A Nanobody Against a STAS Domain Protein, Mutation by Mutation

The target is a STAS domain-containing protein from Alteromonadales, and the binder is a nanobody (VHH). Every structure and outcome here is computed rather than measured, with binding predicted from the score a model gives the interface.

Target sequence: MINLANAQAHKIVSLPNDFSGFAVDGFKDEFEGLVDTDTDFIILDFSKTEFIDSSGIGAVVFLYKRIEKKSHKLSLLNVTGQPFKLMNLLRVDKTIPFIDSI

Starting nanobody: EVQLVESGGGVVQPGGSLRLSCAASGFTFKSAINIWYRQAAGIERELIASIISGLPPYYVDSVKGRFTISRDNSENTMYLQMNSLRAEDTGLYYCASIVARRGPGGGESEEYWGQGTLVTVSS

The two are predicted to dock like this:
């Protein structure tokens, strides 16, 4: 039985060190699964991610829009460094919540 | 070596139209994130429109439906078509391009900025 603890109601996907071009393509099926999941809270974990490009930003924003259509929530965990600077410049942090703990 | 040059600013009456251009040299727009910013007097520069690969163009609510961002990769030029202009659209308009690349200790983003072109909407 799911209780009030957030751990039972979320799904976490860890992104690789380099989330650009080729790597983004490799996550296509997993992102489709996140859209179809019954879990209300989805988290992309950026703890190991040091690089993101336009492909990666596009994939994250596209995932967000599809999750929001289902009234589910996407949060980005531990965004730092270049991914943070790029997303902040693009105002992604104004749309998708950045968190530092679950 | 890398340059972004804006043009097309000017004085226009409310309800009028302007088309801004941003010509790039020393790099190509195709793989960059391309952005128009504007800055009104006394206010922080604000992102108003952007092109990110794989997404429809983005617009802030205040310009959505009135402004159209586009890119011509063969001319290495980005455009902002501004219709139904209002007094609050007055400001300095900057184009910017961001190229993300791998660097020592992780990734880096190179930012390229134009000098700005002034748009004045006045009756």
């Amino acid at each position: 039985m799911i209780n009030l603890a957030n751990a039972q109601a979320h799904k976490i996907v860890s992104l690789p060190n380099d989330f650009s071009g080729f790597a983004v393509d490799g996550f296509k099926d997993e992102f489709e699964g996140l859209v179809d999941t019954d879990t209300d809270f989805i988290i992309l974990d950026f703890s190991k991610t040091e690089f993101i490009d336009s492909s990666g930003i596009g994939a994250v924003v596209f995932l967000y829009k599809r999750i929001e259509k289902k009234s589910h929530k996407l949060s980005l965990l531990n965004v730092t460094g270049q991914p943070f600077k790029l997303m902040n410049l693009l105002r992604v942090d104004k749309t998708i919540p950045f968190i530092d703990s679950i | 070596e890398v340059q972004l040059v804006e043009s097309g600013g000017g004085v226009v009456q409310p309800g009028g139209s302007l088309r801004l251009s941003c010509a790039a040299s020393g790099f190509t727009f195709k793989s960059a994130i391309n952005i128009w910013y504007r800055q009104a007097a006394g206010i922080e520069r604000e992102l108003i429109a952007s092109i990110i690969s794989g997404l429809p163009p983005y617009y802030v609510d205040s310009v959505k439906g009135r402004f159209t961002i586009s890119r011509d990769n063969s001319e290495n030029t980005m455009y902002l078509q501004m219709n139904s202009l209002r007094a609050e659209d007055t400001g300095l308009y900057y184009c910017a391009s961001i190229v993300a690349r791998r660097g020592p200790g992780g990734g880096e983003s190179e930012e390229y900025w134009g000098q700005g072109t002034l748009v004045t909407v006045s009756s």

Residues are numbered sequentially along each chain, not by an antibody scheme. The starting design meets the target with all three CDR loops. In CDR1, Ile33 rests on the target's Ser54, Leu86 and Leu90, and Ile35 also touches that Leu90. In CDR2, Ile52 meets target Ser54 and Ile57, while Leu55 covers target Gly58, Val61 and Phe62.

CDR3 supplies the rest. Its Ile98 lies against target Leu86 and Leu89, Ala100 against target Phe51 and Asp53, Arg102 against target Asp18 and Phe51, and Glu111 against target Leu89. Binder Gly107 makes a backbone-to-backbone hydrogen bond with target Glu50, and binder Ser109 hydrogen-bonds to target Gln82. Each design is made from, and compared with, the best one so far, called the template.

1. S109R, in CDR3, is expected to hurt. The serine hydrogen-bonds to target Gln82, whereas with the long, positively charged arginine the nanobody cannot be placed reliably. There are thus no new contacts to explain the result, and the starting design remains the template.

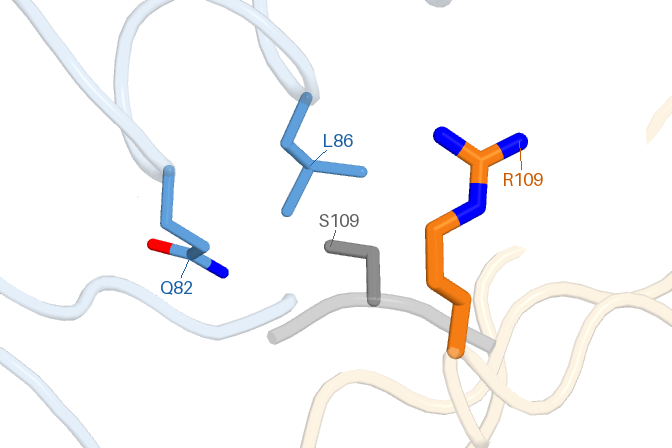
S109R beside target Gln82 and Leu86, with the old side chain in gray, the new one in orange and target residues in blue. Each close-up shows one of several predicted models, with close polar atoms joined by dashes; the discussion ignores those that don't recur across predictions.

2. With S109T, predicted affinity increases. Threonine keeps the hydrogen bond to target Gln82 and also leans on target Lys85, which now forms a salt bridge with binder Glu111. The extra methyl group probably adds packing without costing the polar contact. This design becomes the template.

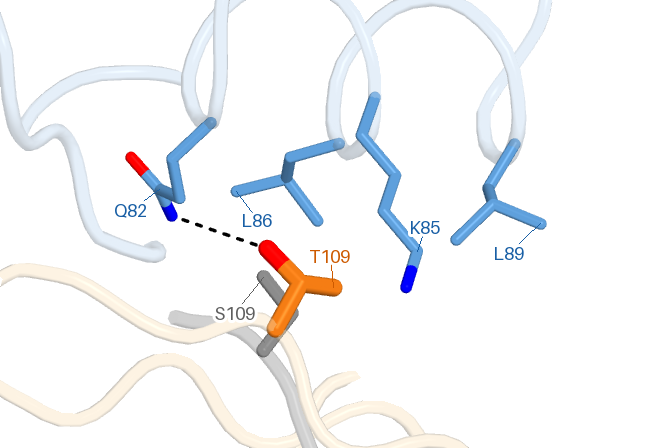
S109T with target Gln82, Lys85, Leu86 and Leu89.

3. R102G, in CDR3, gives weaker predicted binding. In the current template, the arginine hydrogen-bonds to target Asn17 and lies against target Phe51. Glycine only grazes that ring, so the missing side-chain contacts are the likely cost. The binder keeps Arg102.

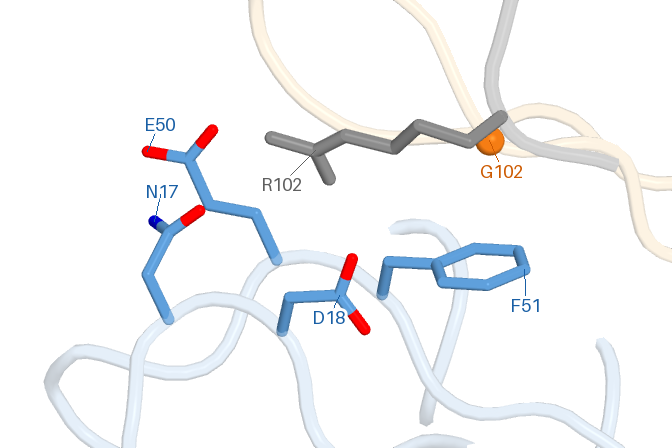
R102G near target Asn17, Asp18, Glu50 and Phe51.

4. L55D, in CDR2, leaves predicted affinity about the same. Leucine covers target Gly58 and Val61, while aspartate only skims the glycine, and binder Ile98 loses its contact with target Leu86. Tolerance of so different a side chain suggests that this position contributes little. The template is unchanged.

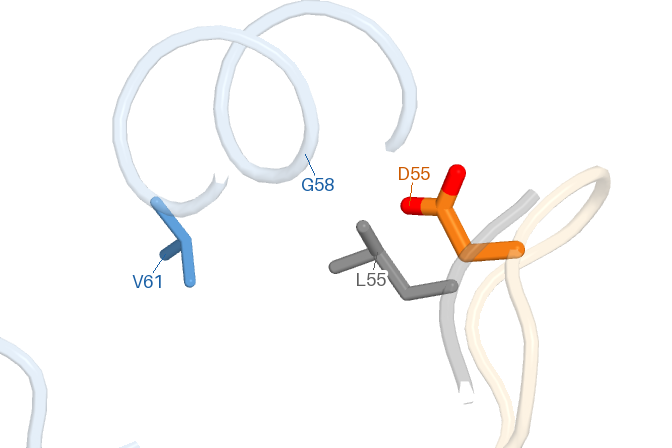
L55D opposite target Gly58 and Val61.

5. E108P, in CDR3, is inferior by the score. The glutamate only brushes target Phe51 and Gln82, and proline makes no consistent contact. Elsewhere, binder Leu55 gains target Phe62, but binder Thr109 comes away from target Lys85. Proline restricts the backbone and may misalign its neighbor. The mutation is dropped.

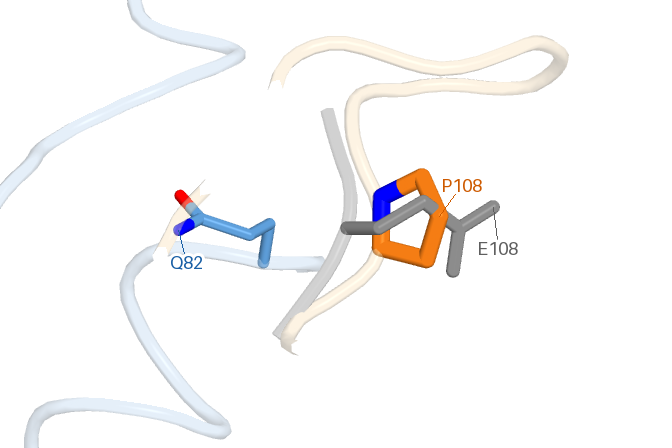
E108P with target Gln82.

6. Predicted affinity decreases with R101G, also in CDR3. Both arginine and glycine have only glancing contact with target Phe51, so the contacts do not explain the result. Glycine might make the loop too flexible. Binder Arg101 stays.

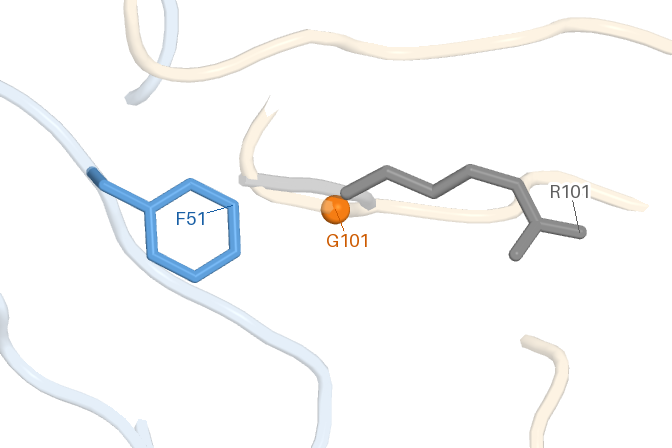
R101G beside target Phe51.

7. A100W, in CDR3, is expected to hurt. Tryptophan keeps alanine's contacts with target Phe51 and Asp53 and extends to target Ser54. In CDR1, however, Ile33 loses that same serine and Ile35 loses target Leu90. The bulky double ring may gain its contact by displacing another loop, and it is not carried forward.

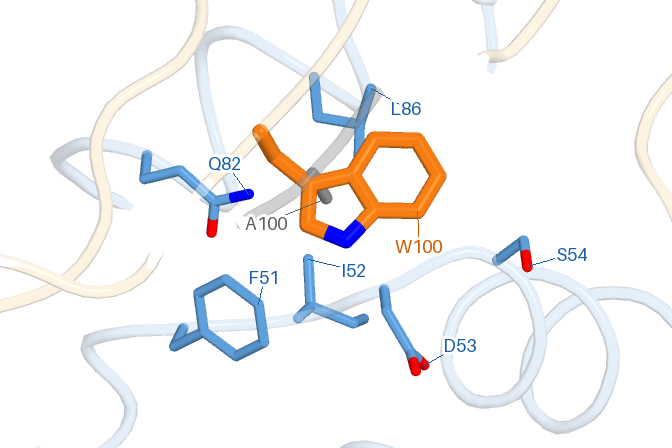
A100W among target Phe51, Asp53, Ser54 and Leu86.

8. I98V+A100F, both in CDR3, makes predicted binding stronger. Valine holds target Leu86 but gives up target Leu89. Phenylalanine keeps target Phe51 and Asp53 and adds target Ser54 and Leu86. Around them, binder Ile35 gains target Leu89, and binder Arg102 trades target Phe51 for a hydrogen bond to target Ser20. Binder Thr109 now rests against target Gln82 without the hydrogen bond and leaves target Lys85. A single ring beside a smaller neighbor may fill the space well, though neither mutation can be credited alone. Both enter the template.

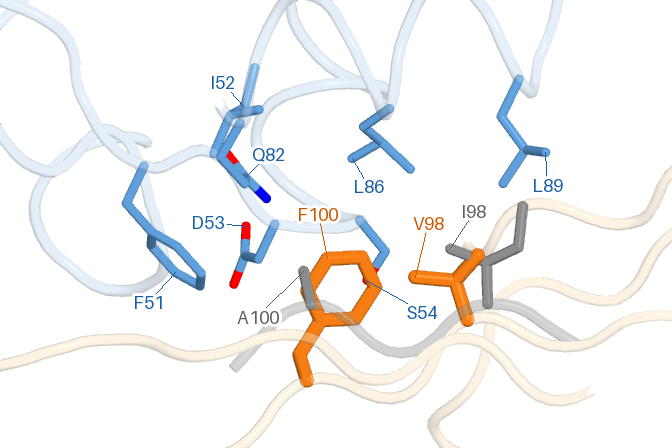
I98V+A100F with target Phe51, Asp53, Ser54, Leu86 and Leu89.

9. With I52Q, in CDR2, predicted binding is weaker. The template's isoleucine sits against target Ile57, whereas glutamine makes only faint contact with target Ser54, Ile57 and Gly58. A polar amide seems a poor substitute for a branched hydrocarbon on this helical surface. The binder retains Ile52.

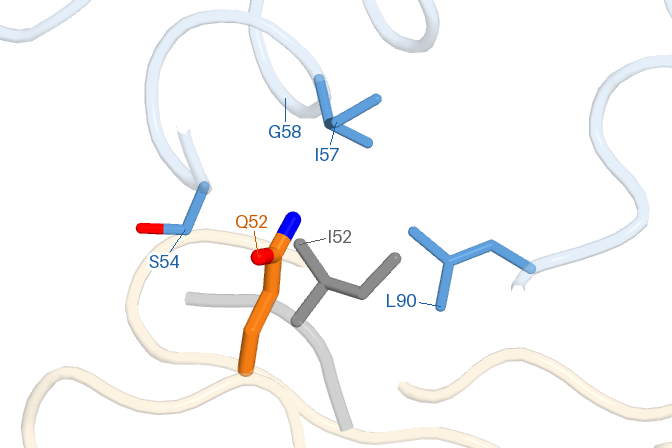
I52Q near target Ser54, Ile57, Gly58 and Leu90.

10. V98P+G107R, both in CDR3, is far inferior by the score. In the template, the valine contacts target Leu86, and the glycine lightly touches target Asp18 and Phe51. The mutant has no dependable bound arrangement, and this design alone cannot separate the two effects. Neither mutation is kept.

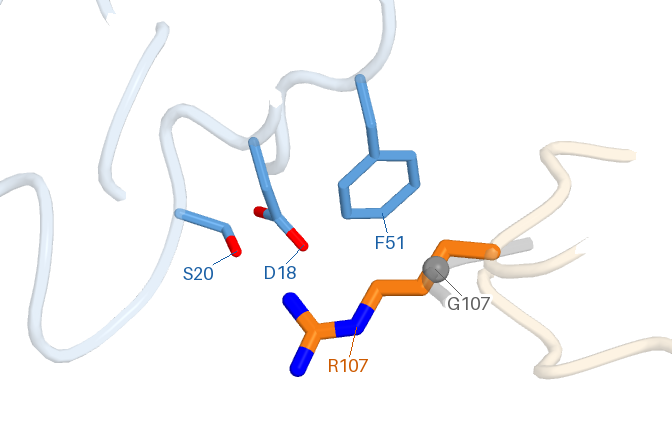
G107R with target Asp18, Ser20 and Phe51, the variant laid onto the earlier design's pose.

11. G107Y decreases predicted affinity. Tyrosine settles against target Phe51, which glycine hardly reaches, but binder Arg102 loses both its salt bridge with target Asp18 and its hydrogen bond to target Ser20. The aromatic contact apparently does not repay those polar losses, and the template stands.

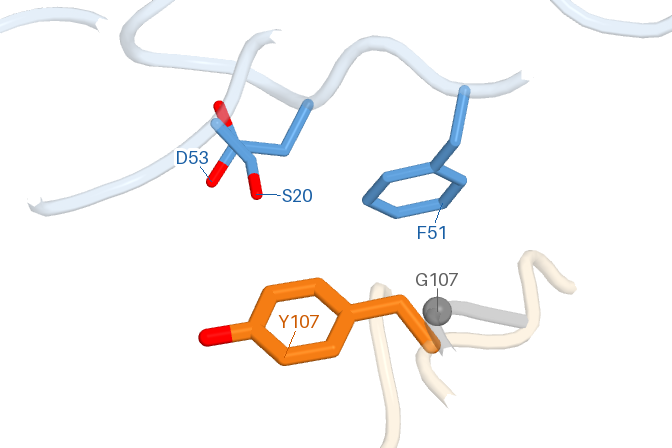
G107Y beside target Ser20, Phe51 and Asp53.

12. G107R alone is about level with the template by the score. The new arginine lies on target Phe51 and takes over the bonds to target Asp18 and Ser20 from binder Arg102. One arginine replacing another plausibly explains the lack of gain, and binder Gly107 stays. The result also implicates V98P, alone or in combination, in the large drop of design 10.

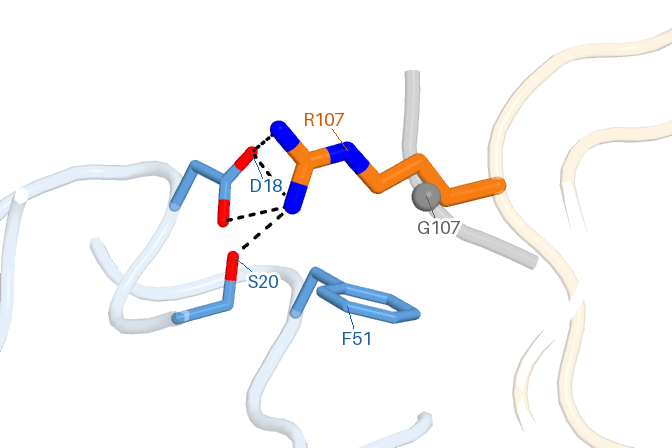
G107R with target Asp18, Ser20 and Phe51.

13. Predicted binding is much weaker with G107L. Leucine makes fuller contact with target Phe51 than glycine does, and no losses appear elsewhere, so the contacts leave this unexplained. The template again keeps its glycine.

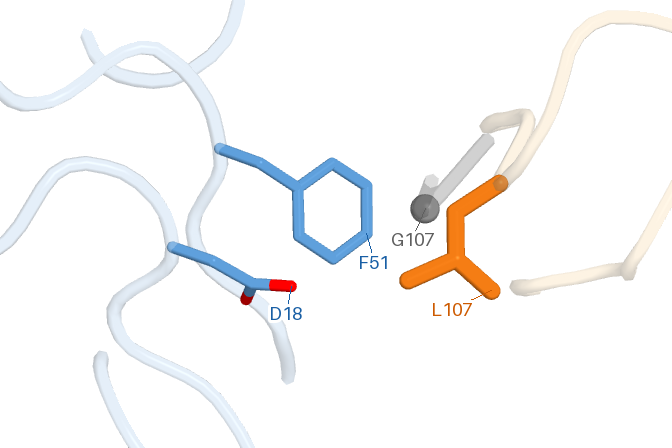
G107L near target Asp18 and Phe51.

14. T109M is expected to help. In this template threonine rests only on target Gln82, while methionine spans target Gln82, Lys85 and Leu86. Binder Ile35 and Trp113 both lose target Leu89, but the reach of the flexible, nonpolar side chain appears to outweigh that. Arginine is long too, so its result in design 1 may reflect positive charge near target Lys85, although the template differs. Met109 joins the template.

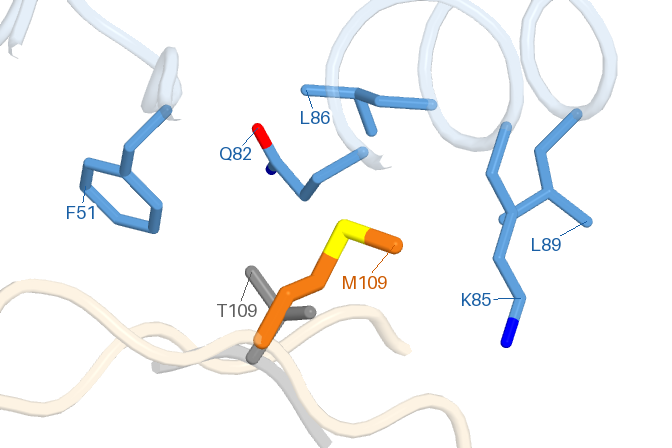
T109M among target Phe51, Gln82, Lys85, Leu86 and Leu89.

15. For F100Y+E111T, both in CDR3, predicted affinity decreases. Tyrosine keeps target Phe51, Asp53 and Leu86 but loses target Ser54. Threonine finds no lasting partner, forfeiting glutamate's salt bridge with target Lys85 and its contact with target Leu89. The nanobody also shifts: its Ile33 and Ile35 gain target Leu89 while leaving target Ser54 and Leu90, respectively. Binder Ser53 gains a backbone hydrogen bond to target Ser54, and binder Tyr37 loses its bond to the backbone of target Leu89. The missing salt bridge is a plausible cost, but neither mutation is tested alone. Both are dropped.

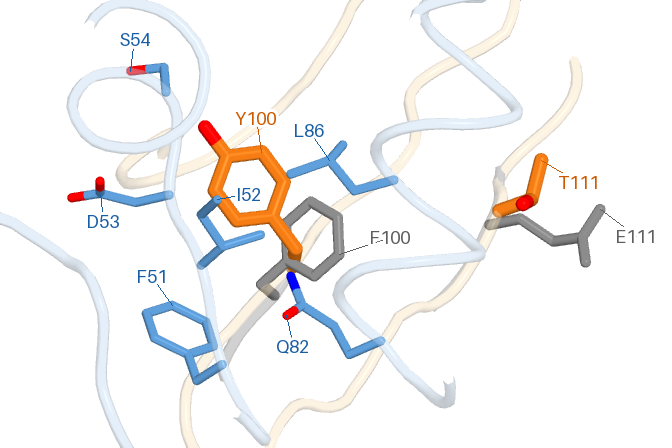
F100Y+E111T with target Phe51, Asp53, Ser54 and Leu86, the old binder laid onto the new pose.

16. I52H+E111Y, in CDR2 and CDR3, is expected to hurt greatly. In the template, the isoleucine now contacts target Ser54 and Leu90, while the glutamate pairs with target Lys85 and rests on target Leu89. The mutant's position on the target is too uncertain to interpret. Disturbing nonpolar packing and a charge pair together may be too much, though each mutation's share is unknown. The template is unchanged.

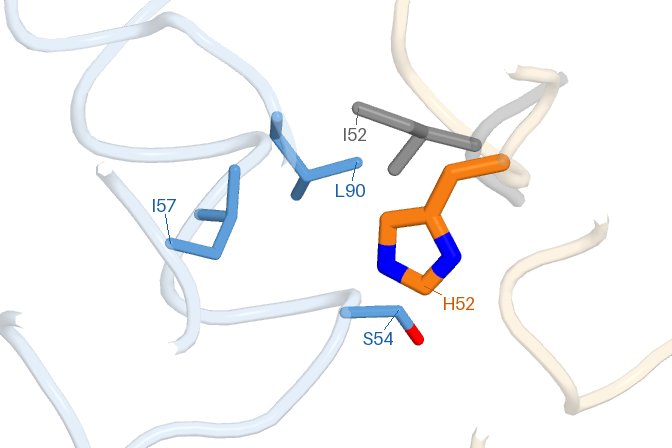
I52H beside target Ser54, Ile57 and Leu90.

The best overall is design 14, which differs from the start by I98V+A100F+S109M. Its predicted binding is far stronger than the starting design's, and its interface is modelled with confidence.

Final nanobody: EVQLVESGGGVVQPGGSLRLSCAASGFTFKSAINIWYRQAAGIERELIASIISGLPPYYVDSVKGRFTISRDNSENTMYLQMNSLRAEDTGLYYCASVVFRRGPGGGEMEEYWGQGTLVTVSS

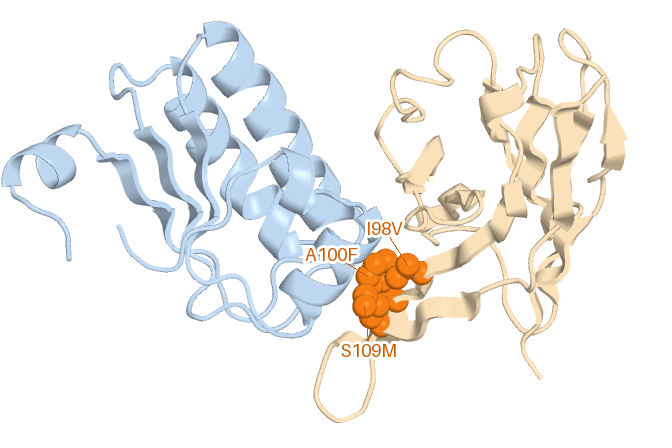
The whole final complex, with the target in pale blue, the binder in pale orange and the side chains of I98V+A100F+S109M as orange spheres.

The predictions favor a binder that covers the target's helical leucines and the neighboring Phe51 loop with nonpolar side chains. In CDR3, this means Val98 together with the single ring of Phe100, plus a long, uncharged Met109 across target Gln82, Lys85 and Leu86. Binder Ile33, Ile35 and Ile52 gather around target Leu90. The framework also takes part, though no design mutates it: Tyr37 hydrogen-bonds to the backbone of target Leu89, Arg45 makes a backbone hydrogen bond to target Arg91, and Leu47 lies on target Leu90 and Arg91.

Around that core, the predictions favor complementary charges, with binder Arg102 serving target Asp18 and Ser20 and binder Glu111 serving target Lys85. Binder position 55 tolerates aspartate and 107 tolerates arginine, without gain. The predictions disfavor glycine at binder positions 101 and 102, proline at 108 and probably 98, glutamine at 52, tryptophan at 100, arginine at 109, and tyrosine or especially leucine at 107. An added contact is no guarantee of stronger predicted binding, so each is best weighed against what the rest of the interface gives up.